Reshaping an antibody against a clostridial Spo0A domain

The starting design is an antibody Fv modelled against a patch of helices and loops on a Clostridia protein containing the C-terminal domain of sporulation initiation factor Spo0A. None of these binders has been made or tested; structures and outcomes alike are computed.

Target: MEIRTIERLIRSLGIGATYRGYRYLCYGINLCLSDEEYLLSISKLLYPTIAKEYNTTLSSVERDIRTVVQVCWDKGNKSLLQDIALHPLQNKPTASEFLDIVVAYIQHTSDINSTI

Starting design: VH: EVQLVESGGGLVQPGRSLRLSCAASGFSENTLSLHWVRQVPGKGLEWVSGIFVIIDSTGYVKSVKGRFTISRDNAKNSLYLQMNSLRAEDTALYYCVKSDPSSPYGGGQYSWGQGTLVTVSS VL: DIQMTQSPSTLSASVGDRVTITCRASQSIGIKLAWYQQKPGKAPKFLIYKASNLGRGTPSRFSGSGDGTEFSLTISSLQPDDFATYYCLEGFPTPYTFGQGTKVEIK

Predicted structure:
Amino acid sequence: MEIRTIERLIRSLGIGATYRGYRYLCYGINLCLSDEEYLLSISKLLYPTIAKEYNTTLSSVERDIRTVVQVCWDKGNKSLLQDIALHPLQNKPTASEFLDIVVAYIQHTSDINSTI
Amino acid sequence: EVQLVESGGGLVQPGRSLRLSCAASGFSENTLSLHWVRQVPGKGLEWVSGIFVIIDSTGYVKSVKGRFTISRDNAKNSLYLQMNSLRAEDTALYYCVKSDPSSPYGGGQYSWGQGTLVTVSS
Amino acid sequence: DIQMTQSPSTLSASVGDRVTITCRASQSIGIKLAWYQQKPGKAPKFLIYKASNLGRGTPSRFSGSGDGTEFSLTISSLQPDDFATYYCLEGFPTPYTFGQGTKVEIK
Repeated sequence: MEIRTIERLIRSLGIGATYRGYRYLCYGINLCLSDEEYLLSISKLLYPTIAKEYNTTLSSVERDIRTVVQVCWDKGNKSLLQDIALHPLQNKPTASEFLDIVVAYIQHTSDINSTI
Repeated sequence: EVQLVESGGGLVQPGRSLRLSCAASGFSENTLSLHWVRQVPGKGLEWVSGIFVIIDSTGYVKSVKGRFTISRDNAKNSLYLQMNSLRAEDTALYYCVKSDPSSPYGGGQYSWGQGTLVTVSS
Repeated sequence: DIQMTQSPSTLSASVGDRVTITCRASQSIGIKLAWYQQKPGKAPKFLIYKASNLGRGTPSRFSGSGDGTEFSLTISSLQPDDFATYYCLEGFPTPYTFGQGTKVEIK
């Protein structure tokens, strides 16, 4: 998966590169696209892997991702997030729900897995 | 409000090429996707191809993959379908379809053109 | 690829009848289902998006429901203008798939 595609979607949701959580989120989405185990094991696999890559703590990764999800909901493009979700969003999604929405959208609206 | 007008259809021989165009009154920044859908006269509808604007990716039905290319030109408010190596089974009425919100508060909205007929025959 | 199955293929009803058309997806599509109406010689007319939301200009006698694999379109009181063929369309995943259509004929 090309990281620029992920970055374009995240920026369209209103999450800018000035947030530390931006890089964690984009890297994390790329991991989930390459191996679904990351999405199934966010606390035990995804966040520790991100923390190791960026030489930071699991709690910092968790907090910074939650922050950018809140930014999307409060100040970003909430209507786009709701449009790409499979189910109506009545409240701000959790970080895991947000990841699931974005990963599913990319997997099912592109040719990423269709030719290989 | 949004008007979609397809053009470029006609009668062509198998193996030849044709380029369809769709002129729109405007593509908005909130446009989610742009599509071509075809219908053999008297039969059902088939999605052919789409552009997913935000992730800038394209998709195709299996029967046209490698032969058809979808593209857009935002400056001209136009959607295109380049159809190469045409076959008899590509004969259909081709519709241009646009998906975007109809208002800042509303959900998705779909606009269809009236179609342009492509006939592939010896 | 998703397979979309509509039933019935053809339906005969009288003006005023309650009519229900169903659409089944071969795997879950969440609520990403649209309904279209098409009359002969015309482009399809958009009716319902995200399974249950009425499109602009869709009469209130139309309603949709469903989540996952089973979906329905209901016309609460059939009108002469509702004689048409109806299609469901899944919007997840690509390639997108239409149902085969349901022709509604007035008795």

Numbering runs sequentially along each chain. Antibody residues carry a VH or VL label, and unlabelled residues belong to the target.

In CDR-H2, VH Ile54 and VH Ile55 lie against a largely greasy helical surface that includes Leu9, Leu80 and Thr109. CDR-L1 and CDR-L2 hold the stretch from Gln82 to Pro88, while CDR-L3 meets His108. Each candidate is built from, and compared with, the incumbent: the best design so far.

Is VH S57T harmful or helpful to the complex? Prediction: harmful. VH Ser57, in CDR-H2, hydrogen-bonds to the backbone of Thr109 and touches Ser110. With threonine, the complex cannot be placed reliably. The extra methyl may crowd a snug polar site, so serine stays.

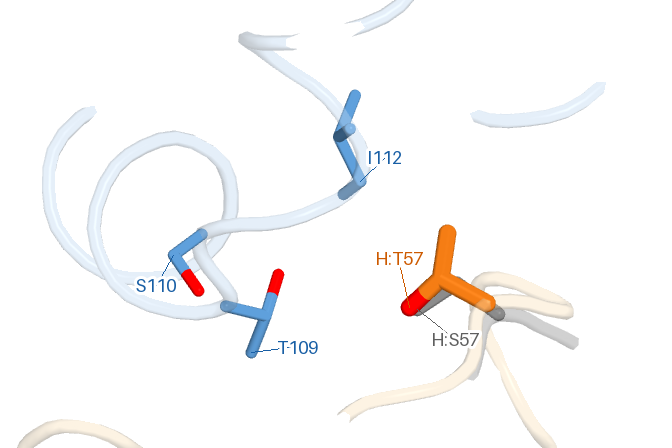
VH S57T near Thr109, Ser110 and Ile112, with the old side chain gray, the new one orange and target residues blue. Each close-up shows one of several predicted models, with close polar atoms joined by dashes; a bond that most other predictions lack is treated as absent in the text.

After VH E29K, does binding go down? Prediction: no, it goes up, and this candidate becomes the incumbent. Neither residue at this CDR-H1 position touches the target consistently, so contacts do not explain the benefit of reversing the charge.

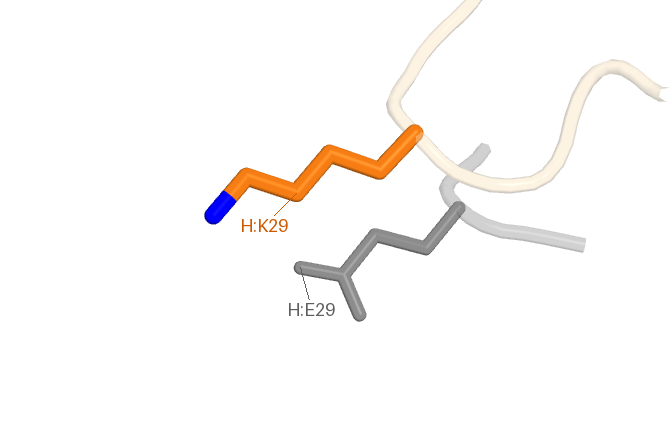
VH E29K, with no target residue close enough to show.

Does VH P101G/G108Q weaken or strengthen the grip? Prediction: it strengthens it, and both CDR-H3 substitutions are kept. VH position 101 only grazes Asp83 before and after, but VH Gln108 rests against Asp83 where glycine made no lasting contact. An amide is a natural partner for a carboxylate, though this candidate alone cannot divide the credit.

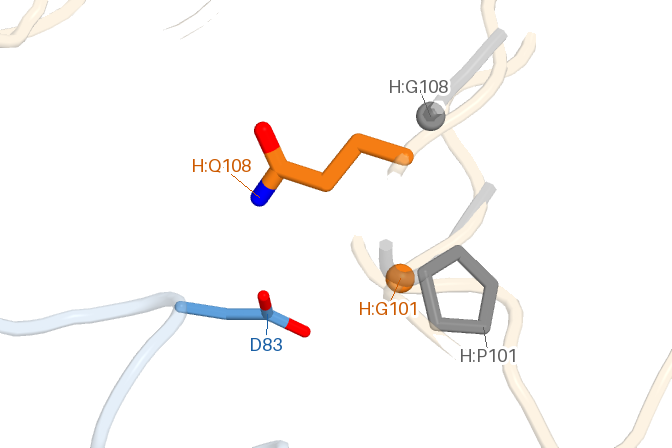
VH P101G/G108Q beside Asp83.

Suppose we introduce VL P93K. Does binding drop? Prediction: no, it rises, and the lysine is carried forward. Both residues lean on His108 from CDR-L3. Losing proline may relax the loop, but the contacts offer no clear reason.

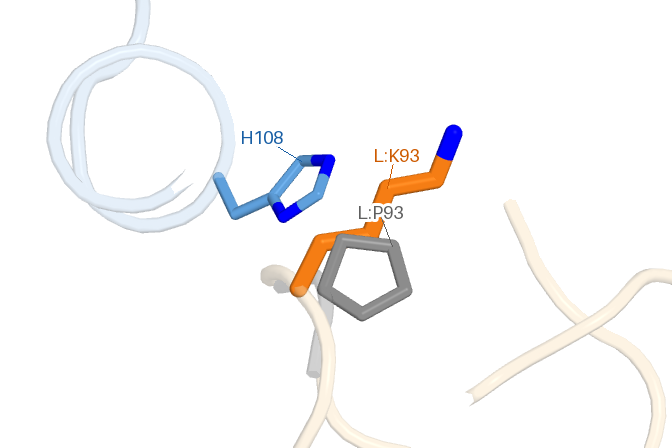
VL P93K beside His108.

Does VL G91Y/F92Y hurt or help the complex? Prediction: it helps, giving a new incumbent. VL Tyr92 retains phenylalanine's packing against Leu86 and His108 and adds a hydrogen bond to His108. VL position 91 stays out of steady contact. The new bond may matter, but so may any reshaping of CDR-L3 by VL Tyr91.

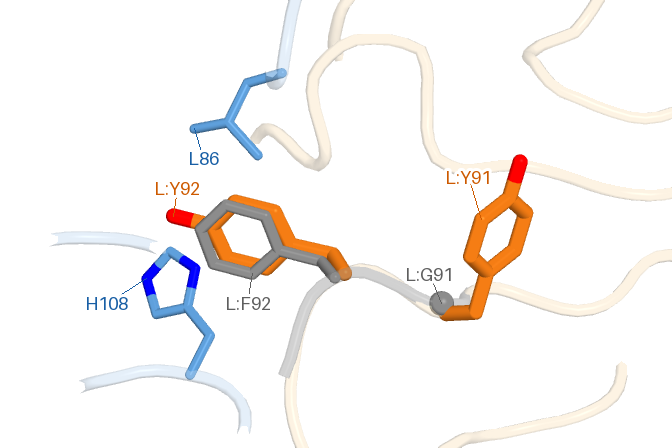
VL G91Y/F92Y near Leu86 and His108.

With VH I55V plus VL I31L, does binding fall? Prediction: yes, so the incumbent stands. VH Ile55 reaches Thr5, Leu9, Ile106 and Thr109, whereas the shorter valine meets only Thr5 and Tyr105. VL Leu31 preserves the backbone bond to Leu86 and the packing against His87 and Pro88. Poorer filling by valine is a plausible cause, although the salt bridge from VL Lys50 to Asp83 also disappears.

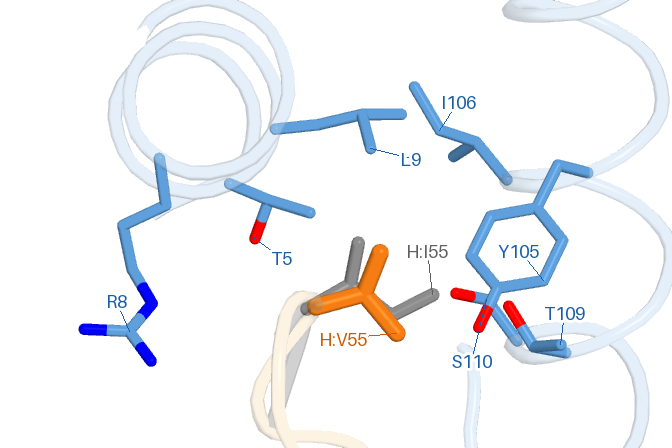
VH I55V among target residues including Thr5, Leu9, Tyr105, Ile106 and Thr109.

Does VH S99Q loosen or tighten the hold? Prediction: neither, and it is not adopted. This CDR-H3 position has no persistent target contact with either side chain.

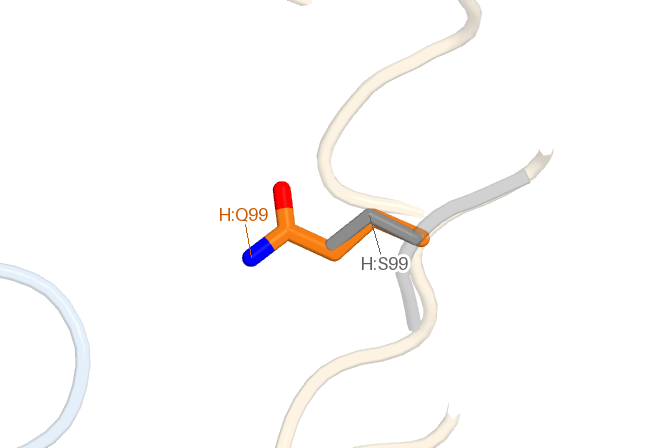
VH S99Q, with no target residue near enough to draw.

Assume we make VH Q108G. Does binding decline? Prediction: yes, and glutamine stays. Glycine gives up the contact with Asp83, and VH Ile55 also loses touch with Ile106. This reversal isolates the glutamine, showing that it contributes to the modelled gain of the earlier CDR-H3 pair.

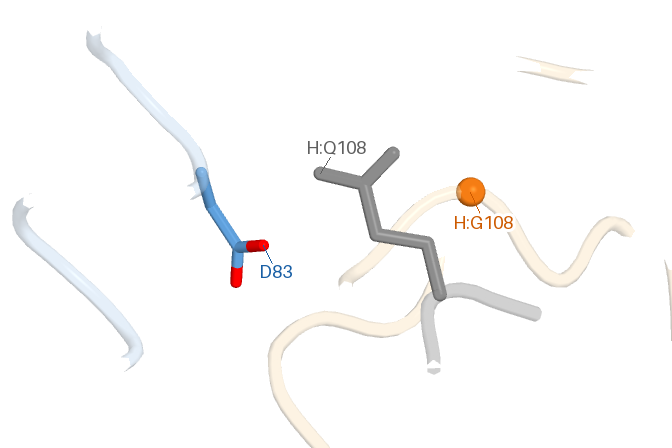
VH Q108G beside Asp83.

Is VH Q108N bad or good for the complex? Prediction: roughly neutral, leaving the incumbent in place. The shorter asparagine only brushes Asp83. Close packing therefore seems dispensable; a nearby amide, or simply a loop less floppy than with glycine, may suffice.

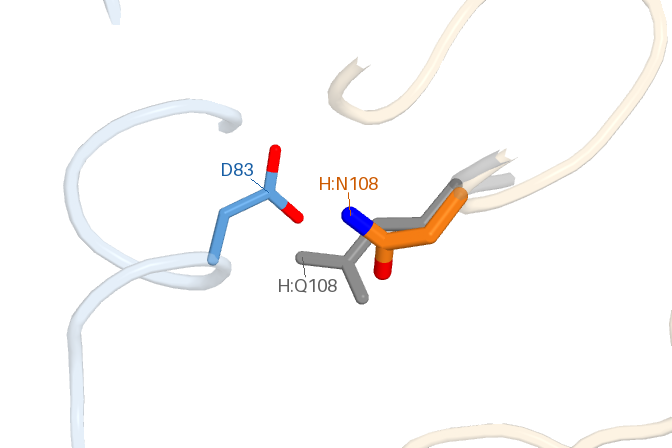
VH Q108N beside Asp83.

After VL I31Q/T94K, does binding go down? Prediction: yes, sharply, and the pair is discarded. VL Ile31 and VL Thr94 make backbone-to-backbone hydrogen bonds with Leu86 and His108, respectively. The candidate has no dependable binding arrangement. Long polar side chains may unsettle these anchors, but either substitution could be responsible.

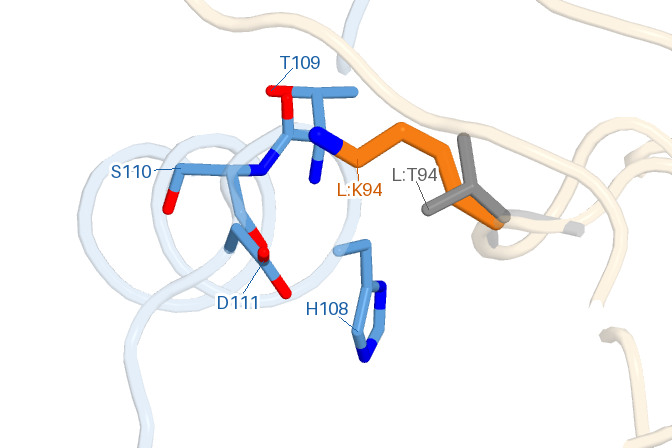
VL T94K, overlaid on the incumbent's pose, near His108, Thr109, Ser110 and Asp111.

Does VH I55S weaken or strengthen the grip? Prediction: it weakens it greatly, so isoleucine remains. Serine forms a hydrogen bond to Thr109 but abandons the packing against Thr5, Leu9, Ile106 and Thr109. The polar bond apparently cannot repay the loss of buried hydrophobic surface, which also fits the valine result.

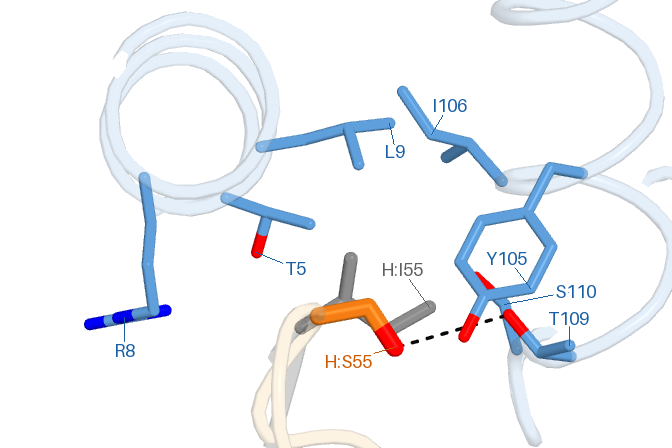
VH I55S among target residues including Thr5, Leu9, Ile106 and Thr109.

Suppose we combine VH D56A with VL T94I. Does binding drop? Prediction: no, it rises, and both enter the incumbent. VH position 56 merely skims Arg8 either way. VL Ile94 keeps the backbone bond to His108 and now nestles against Thr109 and Ser110. Isoleucine shares threonine's branching while offering more nonpolar surface.

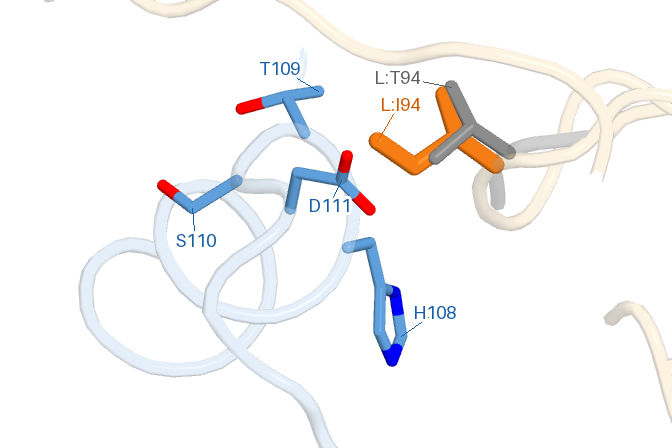
VL T94I near His108, Thr109, Ser110 and Asp111.

Is VH A56D harmful or helpful? Prediction: neither, and alanine stays. The restored aspartate still hardly reaches Arg8, despite their opposite charges. This points to VL T94I as the source of the preceding gain.

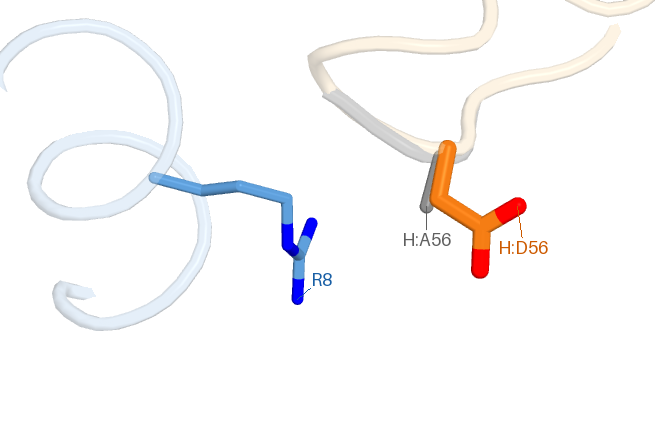
VH A56D near Arg8.

With VL K32N/I94L, does binding fall? Prediction: yes, and neither is retained. VL Lys32 hydrogen-bonds to the backbone of Asp83 and Ala85 and lies along Leu86; asparagine instead contacts His108. VL Leu94 loses the His108 backbone bond and sits against Ser110 and Asp111.

The antibody shifts as well. VH Ala56 picks up Arg8 and VH Ser103 picks up Ser79 and Asp83, while VH Ile54 loses Arg8 and Ser12, and VH Ile55 loses Ile106. The new contacts seem not to compensate, though the blame cannot be assigned to one substitution.

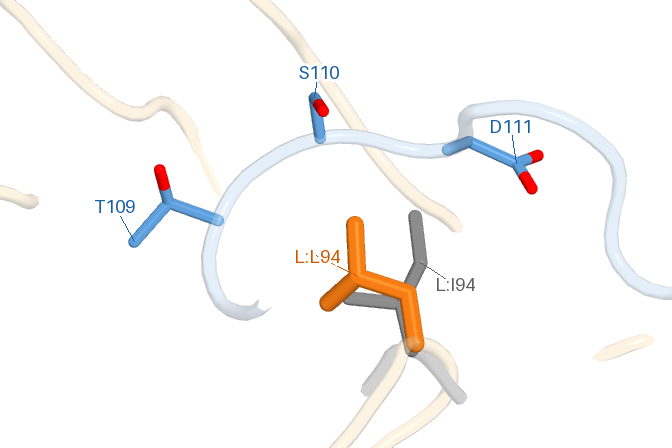
VL I94L near Thr109, Ser110 and Asp111, with the incumbent overlaid on the candidate's pose.

Does VH S28T plus VL I31A loosen or tighten the hold? Prediction: it is essentially unchanged, and the incumbent stands. VH position 28 remains out of steady contact. VL Ala31 keeps the Leu86 backbone bond but sheds the packing against His87 and Pro88, and the VL Lys50 salt bridge to Asp83 goes too. Both losses appear tolerable, which adds suspicion to VH I55V in its pairing with VL I31L.

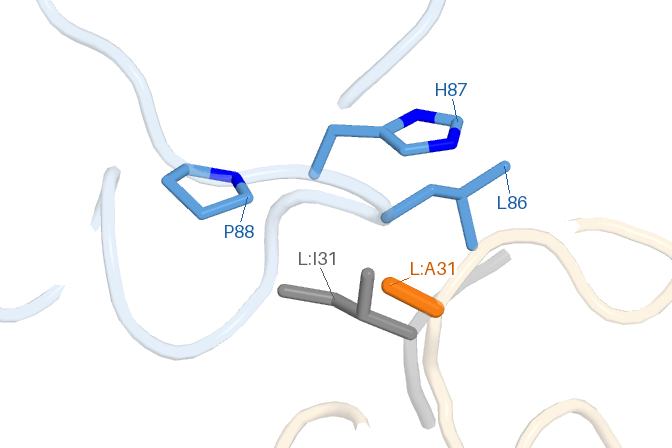
VL I31A near Leu86, His87 and Pro88.

Assume we introduce VH F52S/VL K32W. Does binding decline? Prediction: yes, steeply, and the pair is dropped. The substitutions remove the VH Phe52 ring from Thr109 and put a bulky indole where VL Lys32 bonds to the target's backbone. No reliable pose emerges, and either change might account for that.

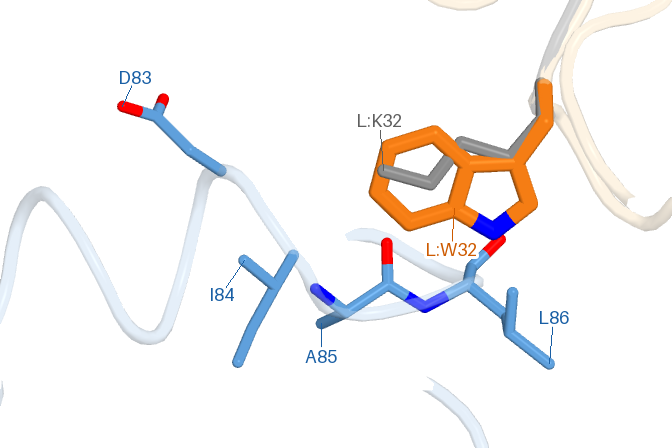
VL K32W, overlaid on the incumbent's pose, near Asp83, Ile84, Ala85 and Leu86.

The best design overall carries VH E29K/D56A/P101G/G108Q and VL G91Y/F92Y/P93K/T94I. It is predicted to bind far better than the start, with a confidently modelled interface.

Final design: VH: EVQLVESGGGLVQPGRSLRLSCAASGFSKNTLSLHWVRQVPGKGLEWVSGIFVIIASTGYVKSVKGRFTISRDNAKNSLYLQMNSLRAEDTALYYCVKSDGSSPYGGQQYSWGQGTLVTVSS VL: DIQMTQSPSTLSASVGDRVTITCRASQSIGIKLAWYQQKPGKAPKFLIYKASNLGRGTPSRFSGSGDGTEFSLTISSLQPDDFATYYCLEYYKIPYTFGQGTKVEIK

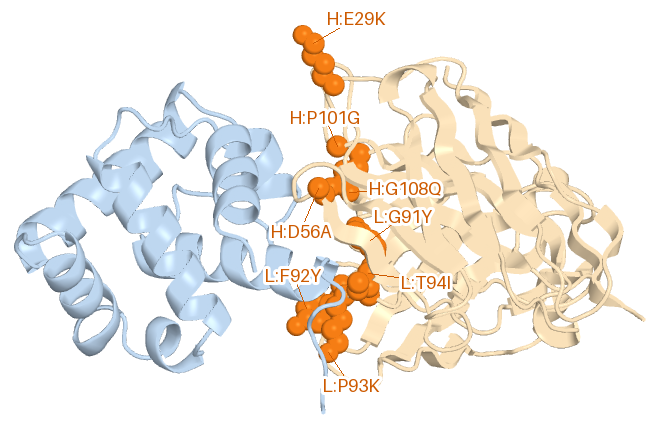
The final complex, with the target pale blue, the antibody pale orange and side chains that differ from the start as orange spheres.

For this target, the predictions favor hydrophobic bulk on the helices around Leu9, particularly isoleucine at VH 55, flanked by VH Phe52, VH Ile54 and a small serine at VH 57. Near Asp83, they favor glutamine or asparagine over glycine at VH 108. Around His108, they favor VL Ile94, with its backbone bond and added packing, alongside VL Lys93 and the pair of CDR-L3 tyrosines. VL Lys32 looks worth preserving for its reach to the target's loop, although it is never changed alone, while VL 31 seems to need its backbone bond more than its bulk. Lysine at VH 29 is favored without evident contact.

The predictions argue against shrinking VH Ile55, adding a branch at VH 57, putting long polar residues at VL 31 and VL 94 together, and combining substitutions that disturb the backbone bonds to Asp83, Ala85 and His108.